Substitutions in a minibinder for an acyl carrier protein

The target was an acyl carrier protein from Achromobacter.

Target sequence: MVNVDTVVQIIRSQDLIPDFSTFDPSATFTDNGIDSLDQMTIHLGIEEHFHIKFTEDELGQAQSATQITALLNARGL

Starting binder sequence: SFIREFLSLLKELRDKVREGDKKEAVEVLKRIIDMLGERVSEDDPEVQELIAALNEFMDNIDSPDYKEKFDAVIVKMNVFIRLVQ

Here is the predicted structure of the unmutated complex.
């Protein structure tokens, strides 16, 4: 039900990337040049939008926009 | 919200550390410590550990490895944010 474009727009809304045209949704946040503090901001933004809290196992798998999309769909969101 | 305000100060701190602006980094650190002391219970062991890490980093701002020490502080910040969320 959730598509990756929804996740990408939530990430964009966190205002972490000066030139968002460079963002690759299939690459890890680290490969996109997004540091651990900004990754924490992304995870928080996703959790706030969907009113969820990722488990520790899910956080380990939440390293890209496509992976987050898959996690949200696995939850039935 | 508290978490968003906290993140904003952490991002400011990150920027000052990266720029090598140690005086401003110390000022931001003091603001973070004050916020934690005013807005969060100091009885919480995670808060105590966090404040201790911030004080340790601040006391060692002139150390040649201060950027590595900052990375360790960020790890503790991640734990804290997950707990208070």
């Amino acid at each position: 039900m959730v598509n990756v474009d929804t996740v990408v727009q939530i990430i964009r809304s966190q205002d972490l990337i000066p030139d968002f045209s460079t963002f690759d949704p299939s690459a890890t946040f680290t490969d996109n040049g997004i540091d651990s503090l900004d990754q924490m901001t992304i995870h928080l933004g996703i959790e706030e939008h969907f009113h969820i809290k990722f488990t520790e196992d899910e956080l380990g798998q939440a390293q890209s926009a496509t992976q987050i999309t898959a996690l949200l769909n696995a939850r039935g969101l | 919200s508290f978490i968003r305000e906290f993140l904003s100060l952490l991002k400011e701190l990150r920027d000052k550390v990266r720029e090598g602006d140690k005086k401003e980094a110390v000022e931001v650190l003091k603001r973070i410590i004050d916020m934690l002391g005013e807005r969060v219970s100091e009885d919480d062991p995670e808060v105590q550990e966090l404040i201790a890490a911030l004080n340790e980093f601040m006391d060692n701002i002139d150390s040649p490895d201060y950027k590595e020490k900052f990375d360790a502080v960020i790890v503790k910040m991640n734990v804290f944010i997950r707990l208070v969320q």

All structures and binding outcomes described here were predicted by computation, and none was measured.

Changing binder Leu7 to Gln, in helix 1, left predicted affinity about the same. Leucine had only grazed target Leu37, Met40, Thr41 and Leu44, while glutamine rested against Leu44. Small contacts came and went elsewhere, perhaps cancelling out. The starting design remained the baseline.

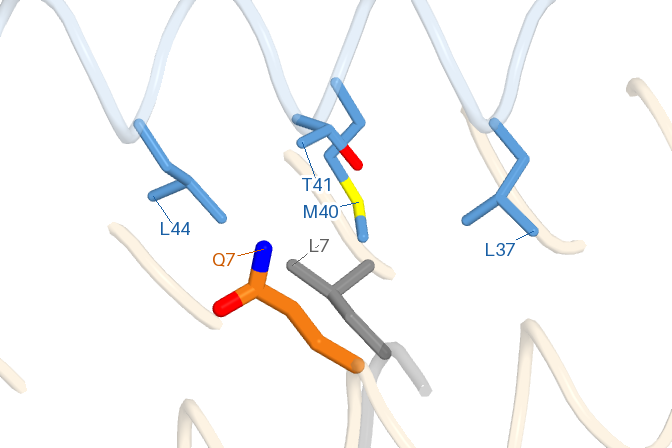
Binder Leu7 to Gln near target Leu37, Met40, Thr41 and Leu44, with the old side chain gray, the new one orange and target residues blue. The close-ups each come from a single predicted structure, whose polar contacts are dashed; the text follows the consensus of the predictions, so the two can differ.

Substituting binder Ile81 to Leu, in helix 4, gave a predicted loss. Both side chains touched target Met40, but binder Gln85 lost its hydrogen bond to target Glu47. The two residues are equal in size and branch differently, so shape may have mattered. Ile81 was retained.

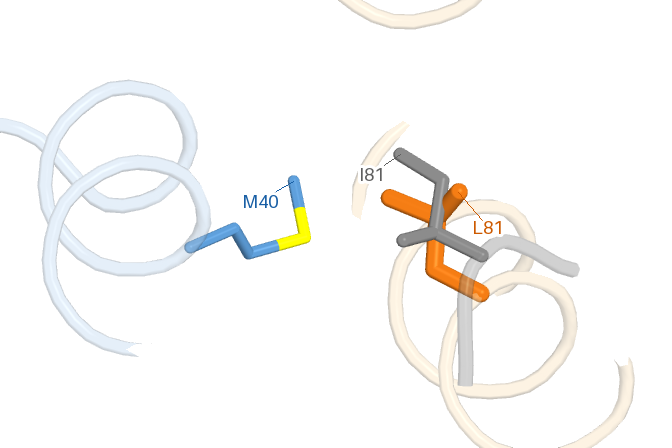
Binder Ile81 to Leu beside target Met40.

With binder Arg82 to Val, also in helix 4, predicted affinity hardly moved. Arginine had formed a salt bridge with target Glu47 and a hydrogen bond to the backbone of target Phe54. Valine kept only the nonpolar contact with target Leu59. Exposed polar bonds compete with water, which may explain why these were dispensable. The baseline was unchanged.

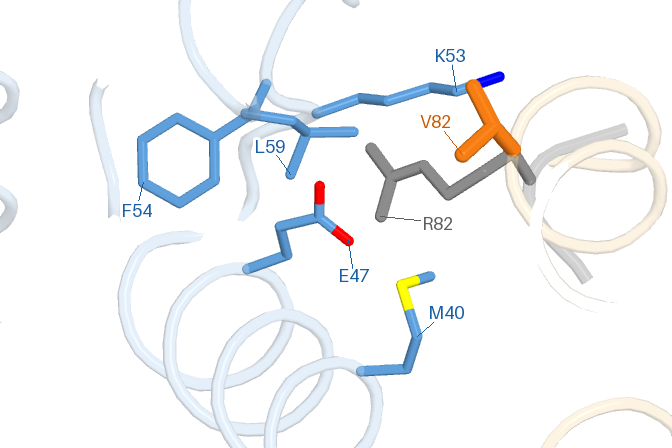
Binder Arg82 to Val with target Met40, Glu47, Lys53, Phe54 and Leu59.

The variant with binder Lys11 to Ala, in helix 1, was predicted to bind more tightly. Lysine had lain against target Leu37 and Thr41 and hydrogen bonded to the latter, whereas alanine just brushed Leu37. However, binder Leu7 now met target Met40, and binder Phe70 met Leu37. Removing a long, charged side chain may have let the nonpolar surfaces settle together. This variant became the baseline.

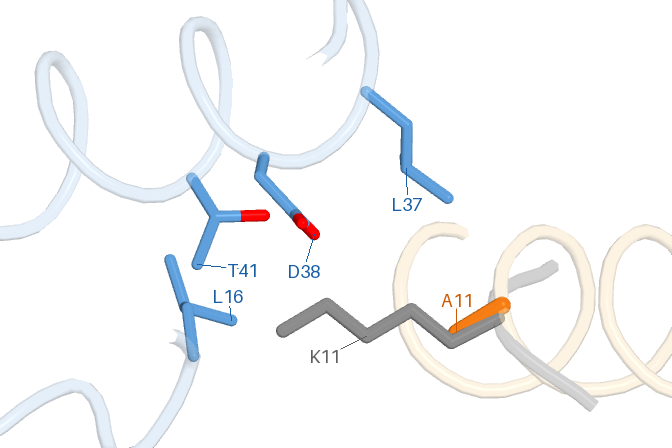
Binder Lys11 to Ala with target Leu16, Leu37, Asp38 and Thr41.

Predicted affinity decreased with binder Ile81 to Val. Valine still reached target Met40, so the contacts offered no clear explanation, though a side chain shorter by one carbon may have covered the methionine less well. The substitution was dropped.

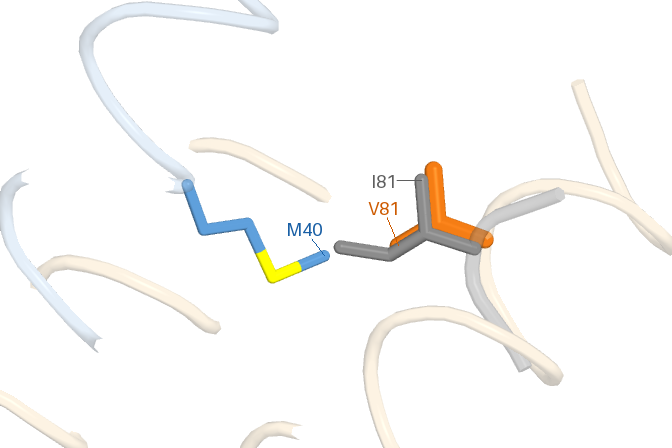
Binder Ile81 to Val beside target Met40.

Binder Asn78 to Ser, in helix 4, made no appreciable difference to predicted binding. Asparagine had rested on target Met40, and serine scarcely reached it. The polar amide apparently contributed little against this nonpolar side chain. The baseline kept Asn78.

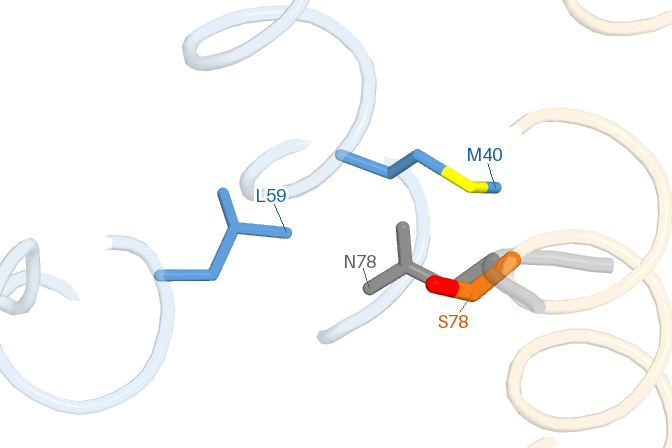
Binder Asn78 to Ser near target Met40 and Leu59.

Reversing a charge with binder Glu42 to Lys was also predicted to be neutral. Neither side chain made a lasting contact with the target from this loop position, and the substitution was not adopted.

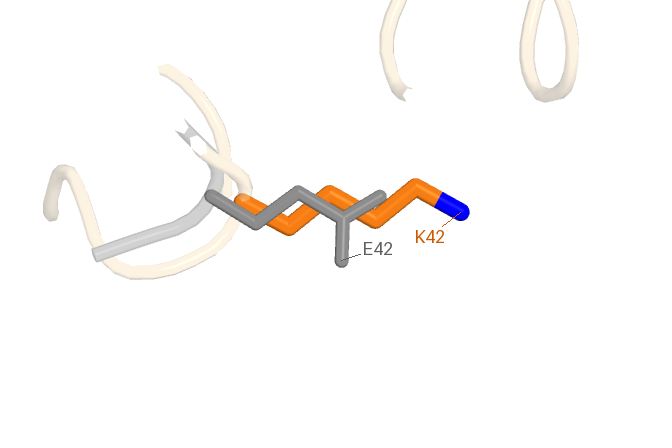
Binder Glu42 to Lys, with no target residue near enough to show.

Combining binder Arg14 to His, in helix 1, with Ile74 to Pro, in helix 4, produced a large predicted loss. Arginine had formed salt bridges with target Asp35 and Asp38, and isoleucine had covered target Ser36, Leu37 and Met40. The variant could not be placed reliably on the target, so its contacts were unknown. Histidine is shorter and mostly uncharged, and proline disrupts helices, so either could have been responsible. Both were discarded.

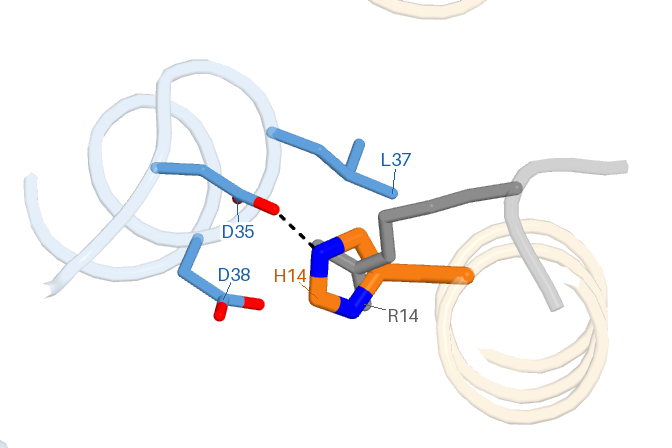
Binder Arg14 to His with target Asp35, Leu37 and Asp38.

A variant carrying only binder Arg14 to Lys was predicted to bind much more weakly. Lysine preserved the salt bridges to target Asp35 and Asp38, so the contacts did not account for the loss. Arginine's broad, flat guanidinium group can donate hydrogen bonds over a wider span than lysine's amine, and may fit the paired aspartates better. Arg14 stayed.

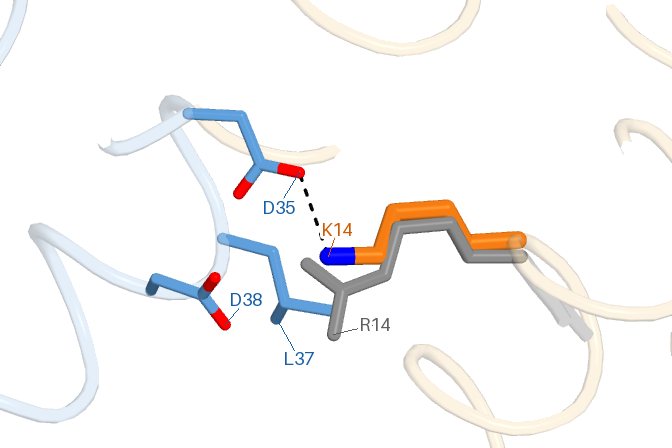
Binder Arg14 to Lys with target Asp35, Leu37 and Asp38.

Pairing binder Ile81 to Phe with Gln85 to Asp, at the C terminus, left predicted affinity level with the baseline. Phenylalanine kept the contact with target Met40 and added a backbone hydrogen bond to target Lys53. Aspartate formed a salt bridge with Lys53 in place of glutamine's backbone hydrogen bond. Each substitution may have been neutral, or one may have offset the other. Neither was carried forward.

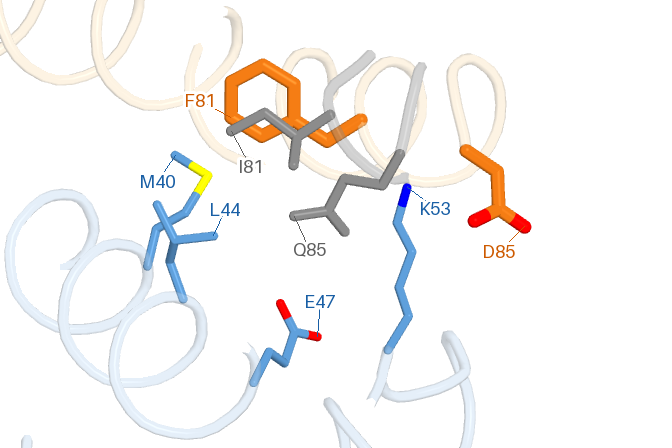
Binder Ile81 to Phe and Gln85 to Asp with target Met40, Leu44, Glu47 and Lys53.

Binder Ile74 to Thr was expected to reduce affinity. Threonine held none of isoleucine's contacts with target Ser36, Leu37 and Met40. Binder Leu7 and Phe70 also lost their nonpolar contacts, and binder Asp71 lost its hydrogen bond to Ser36. The smaller, more polar side chain seemed to loosen the whole patch, and Ile74 was kept.

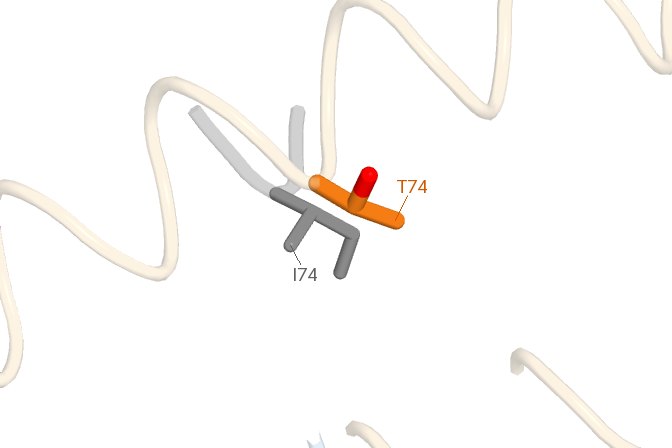
Binder Ile74 to Thr, with the old binder overlaid on the new pose and no target residue close enough to draw.

Predicted affinity fell sharply with binder Met77 to Tyr, in helix 4. Tyrosine touched target Met40 as methionine had, but further along the binder, Ile81 parted from Met40, Arg82 from target Leu59, and Gln85 lost its backbone hydrogen bond to target Lys53. The rigid ring may have propped the end of the helix away from the target. The baseline stood.

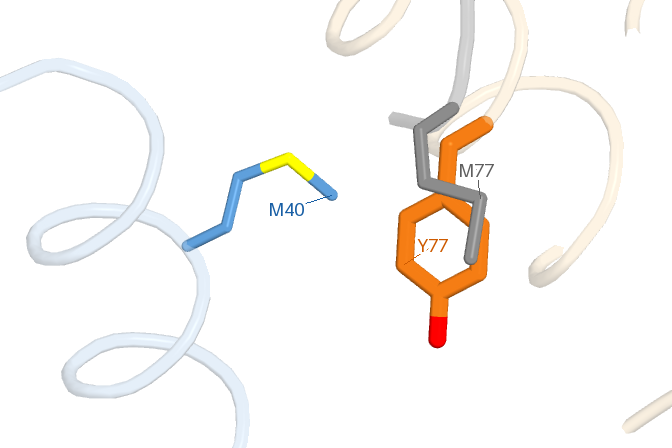
Binder Met77 to Tyr beside target Met40.

Together, binder Met77 to Ala and Asn78 to Ser gave a predicted gain. Both old side chains had pressed against target Met40, and both new ones only skimmed it, while binder Ile3 gained a contact with target Leu44. Since Ser78 alone had been neutral, the gain probably came from Ala77, by itself or in concert with serine. Relief of crowding around Met40 would also fit the tyrosine result. Both substitutions entered the baseline.

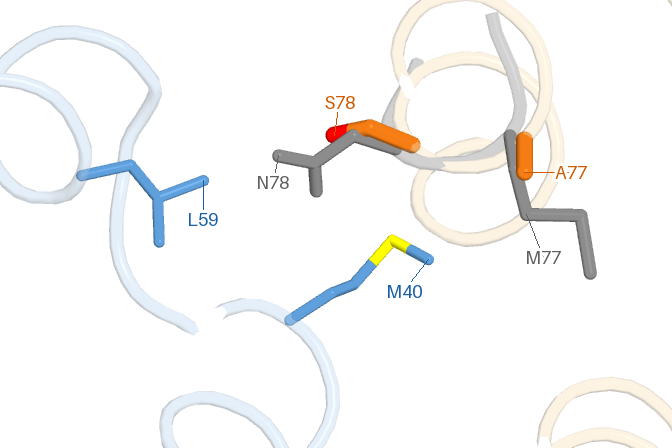
Binder Met77 to Ala and Asn78 to Ser near target Met40 and Leu59.

Binder Glu19 to Gln, in helix 1, had little effect on predicted affinity. Neither residue engaged the target consistently. Binder Arg82 lost its contact with target Leu59 at no evident cost, and the baseline kept Glu19.

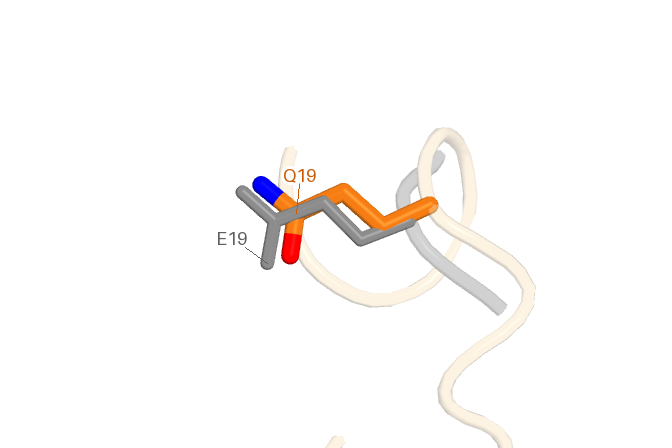
Binder Glu19 to Gln, with no target residue within drawing range.

For binder Leu7 to Trp, the result was a large predicted loss. Leucine had touched target Met40, whereas tryptophan spread across target Leu37, Met40, Thr41 and Leu44 and hydrogen bonded to Thr41. Meanwhile, binder Ile74 lost Met40, and binder Arg4 lost its hydrogen bond to target Gln14. The bulky ring may have made its contacts by displacing better ones. Leu7 was retained.

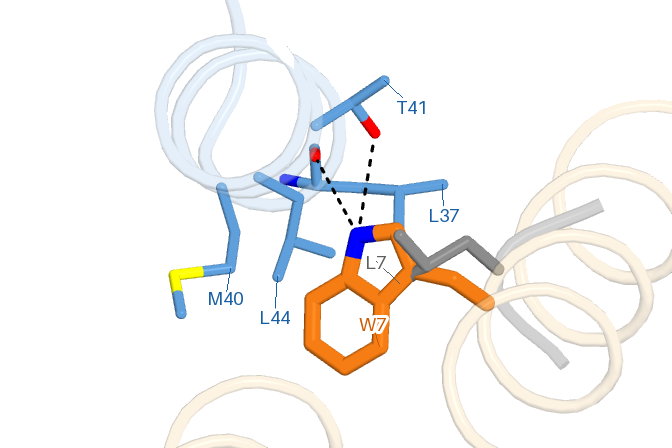
Binder Leu7 to Trp with target Leu37, Met40, Thr41 and Leu44.

The variant combining binder Arg4 to Met, in helix 1, with Arg82 to Ser was predicted to bind far more weakly. Methionine kept none of Arg4's links: a hydrogen bond to target Gln14, contact with target Leu44 and a salt bridge with target Glu48. In this baseline Arg82 had paired with target Glu56 and touched Leu59, while serine merely grazed target Lys53. The earlier tolerance of Val82 hinted that Arg4 mattered more, but serine lacks valine's nonpolar bulk, so the cause remained unresolved. Both arginines stayed.

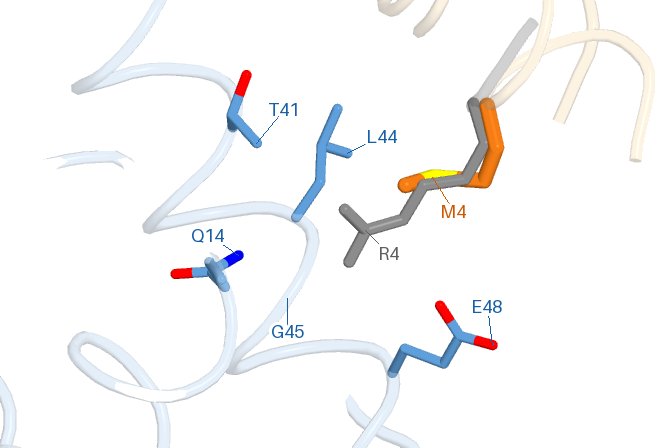
Binder Arg4 to Met with target Gln14, Thr41, Leu44, Gly45 and Glu48.

Predicted affinity increased with binder Ser78 to Phe. Where serine had hardly reached target Met40, the aromatic ring lay against both Met40 and target Leu59. Binder Leu7 and Ile81 also gained contact with target Leu44, although binder Ile3 and Arg4 lost it. Phenylalanine probably covered a nonpolar surface that neither asparagine nor serine could exploit. This variant became the baseline.

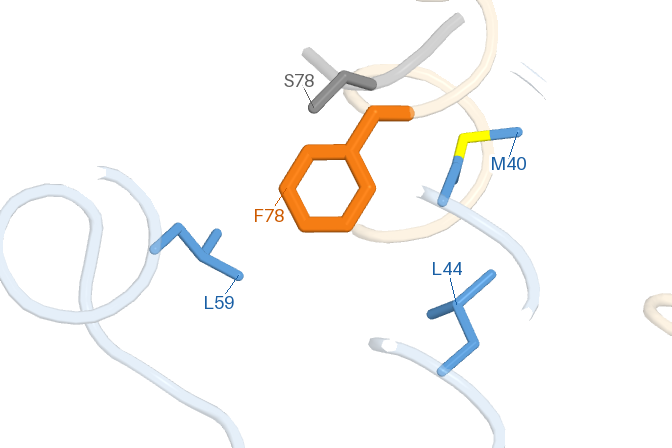
Binder Ser78 to Phe with target Met40, Leu44 and Leu59.

That design was the best overall and was predicted to bind far more tightly than the start, with a confidently modelled interface. It differed from the starting binder by Lys11 to Ala, Met77 to Ala and Asn78 to Phe.

Final binder sequence: SFIREFLSLLAELRDKVREGDKKEAVEVLKRIIDMLGERVSEDDPEVQELIAALNEFMDNIDSPDYKEKFDAVIVKAFVFIRLVQ

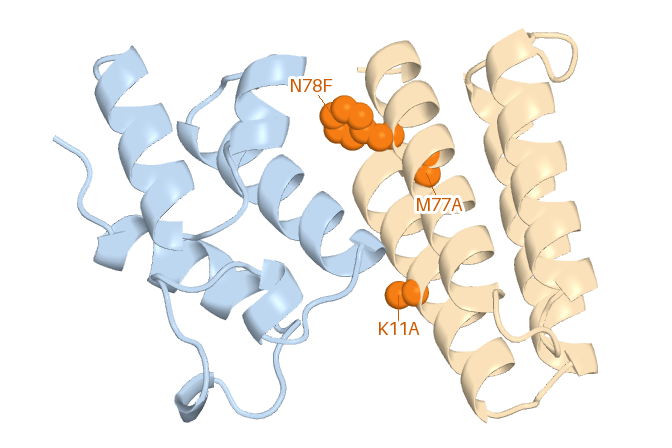
The final complex, with the target pale blue, the binder pale orange and side chains that differ from the start as orange spheres.

Against this target, the predictions favor a closely fitted nonpolar center over target Leu37, Met40, Leu44 and Leu59. The binder supplied it with Leu7, Leu10 and Phe70, and especially with Ile74, Phe78 and Ile81. Position 74 appears to need nonpolar bulk, position 78 suits an aromatic ring, and position 81 prefers isoleucine to leucine or valine. Alanine is favored at position 11 and probably at 77, where less bulk may let neighboring residues fit.

Around that center, the predictions favor positive charges facing the target's acidic residues. Binder Arg14, between target Asp35 and Asp38, had the clearest support, since even lysine was a poor replacement. Binder Arg18 also paired with Asp35 but was never varied, and binder Arg4, facing target Glu48, is probably worth keeping. Binder position 82 tolerated valine, and charge changes at 19 and 42 mattered little. The models argue against tryptophan at 7, tyrosine at 77, threonine at 74 and removing Arg4 and Arg82 together. Extra contacts made by one side chain are no sure sign of a predicted gain when they cost its neighbors their fit.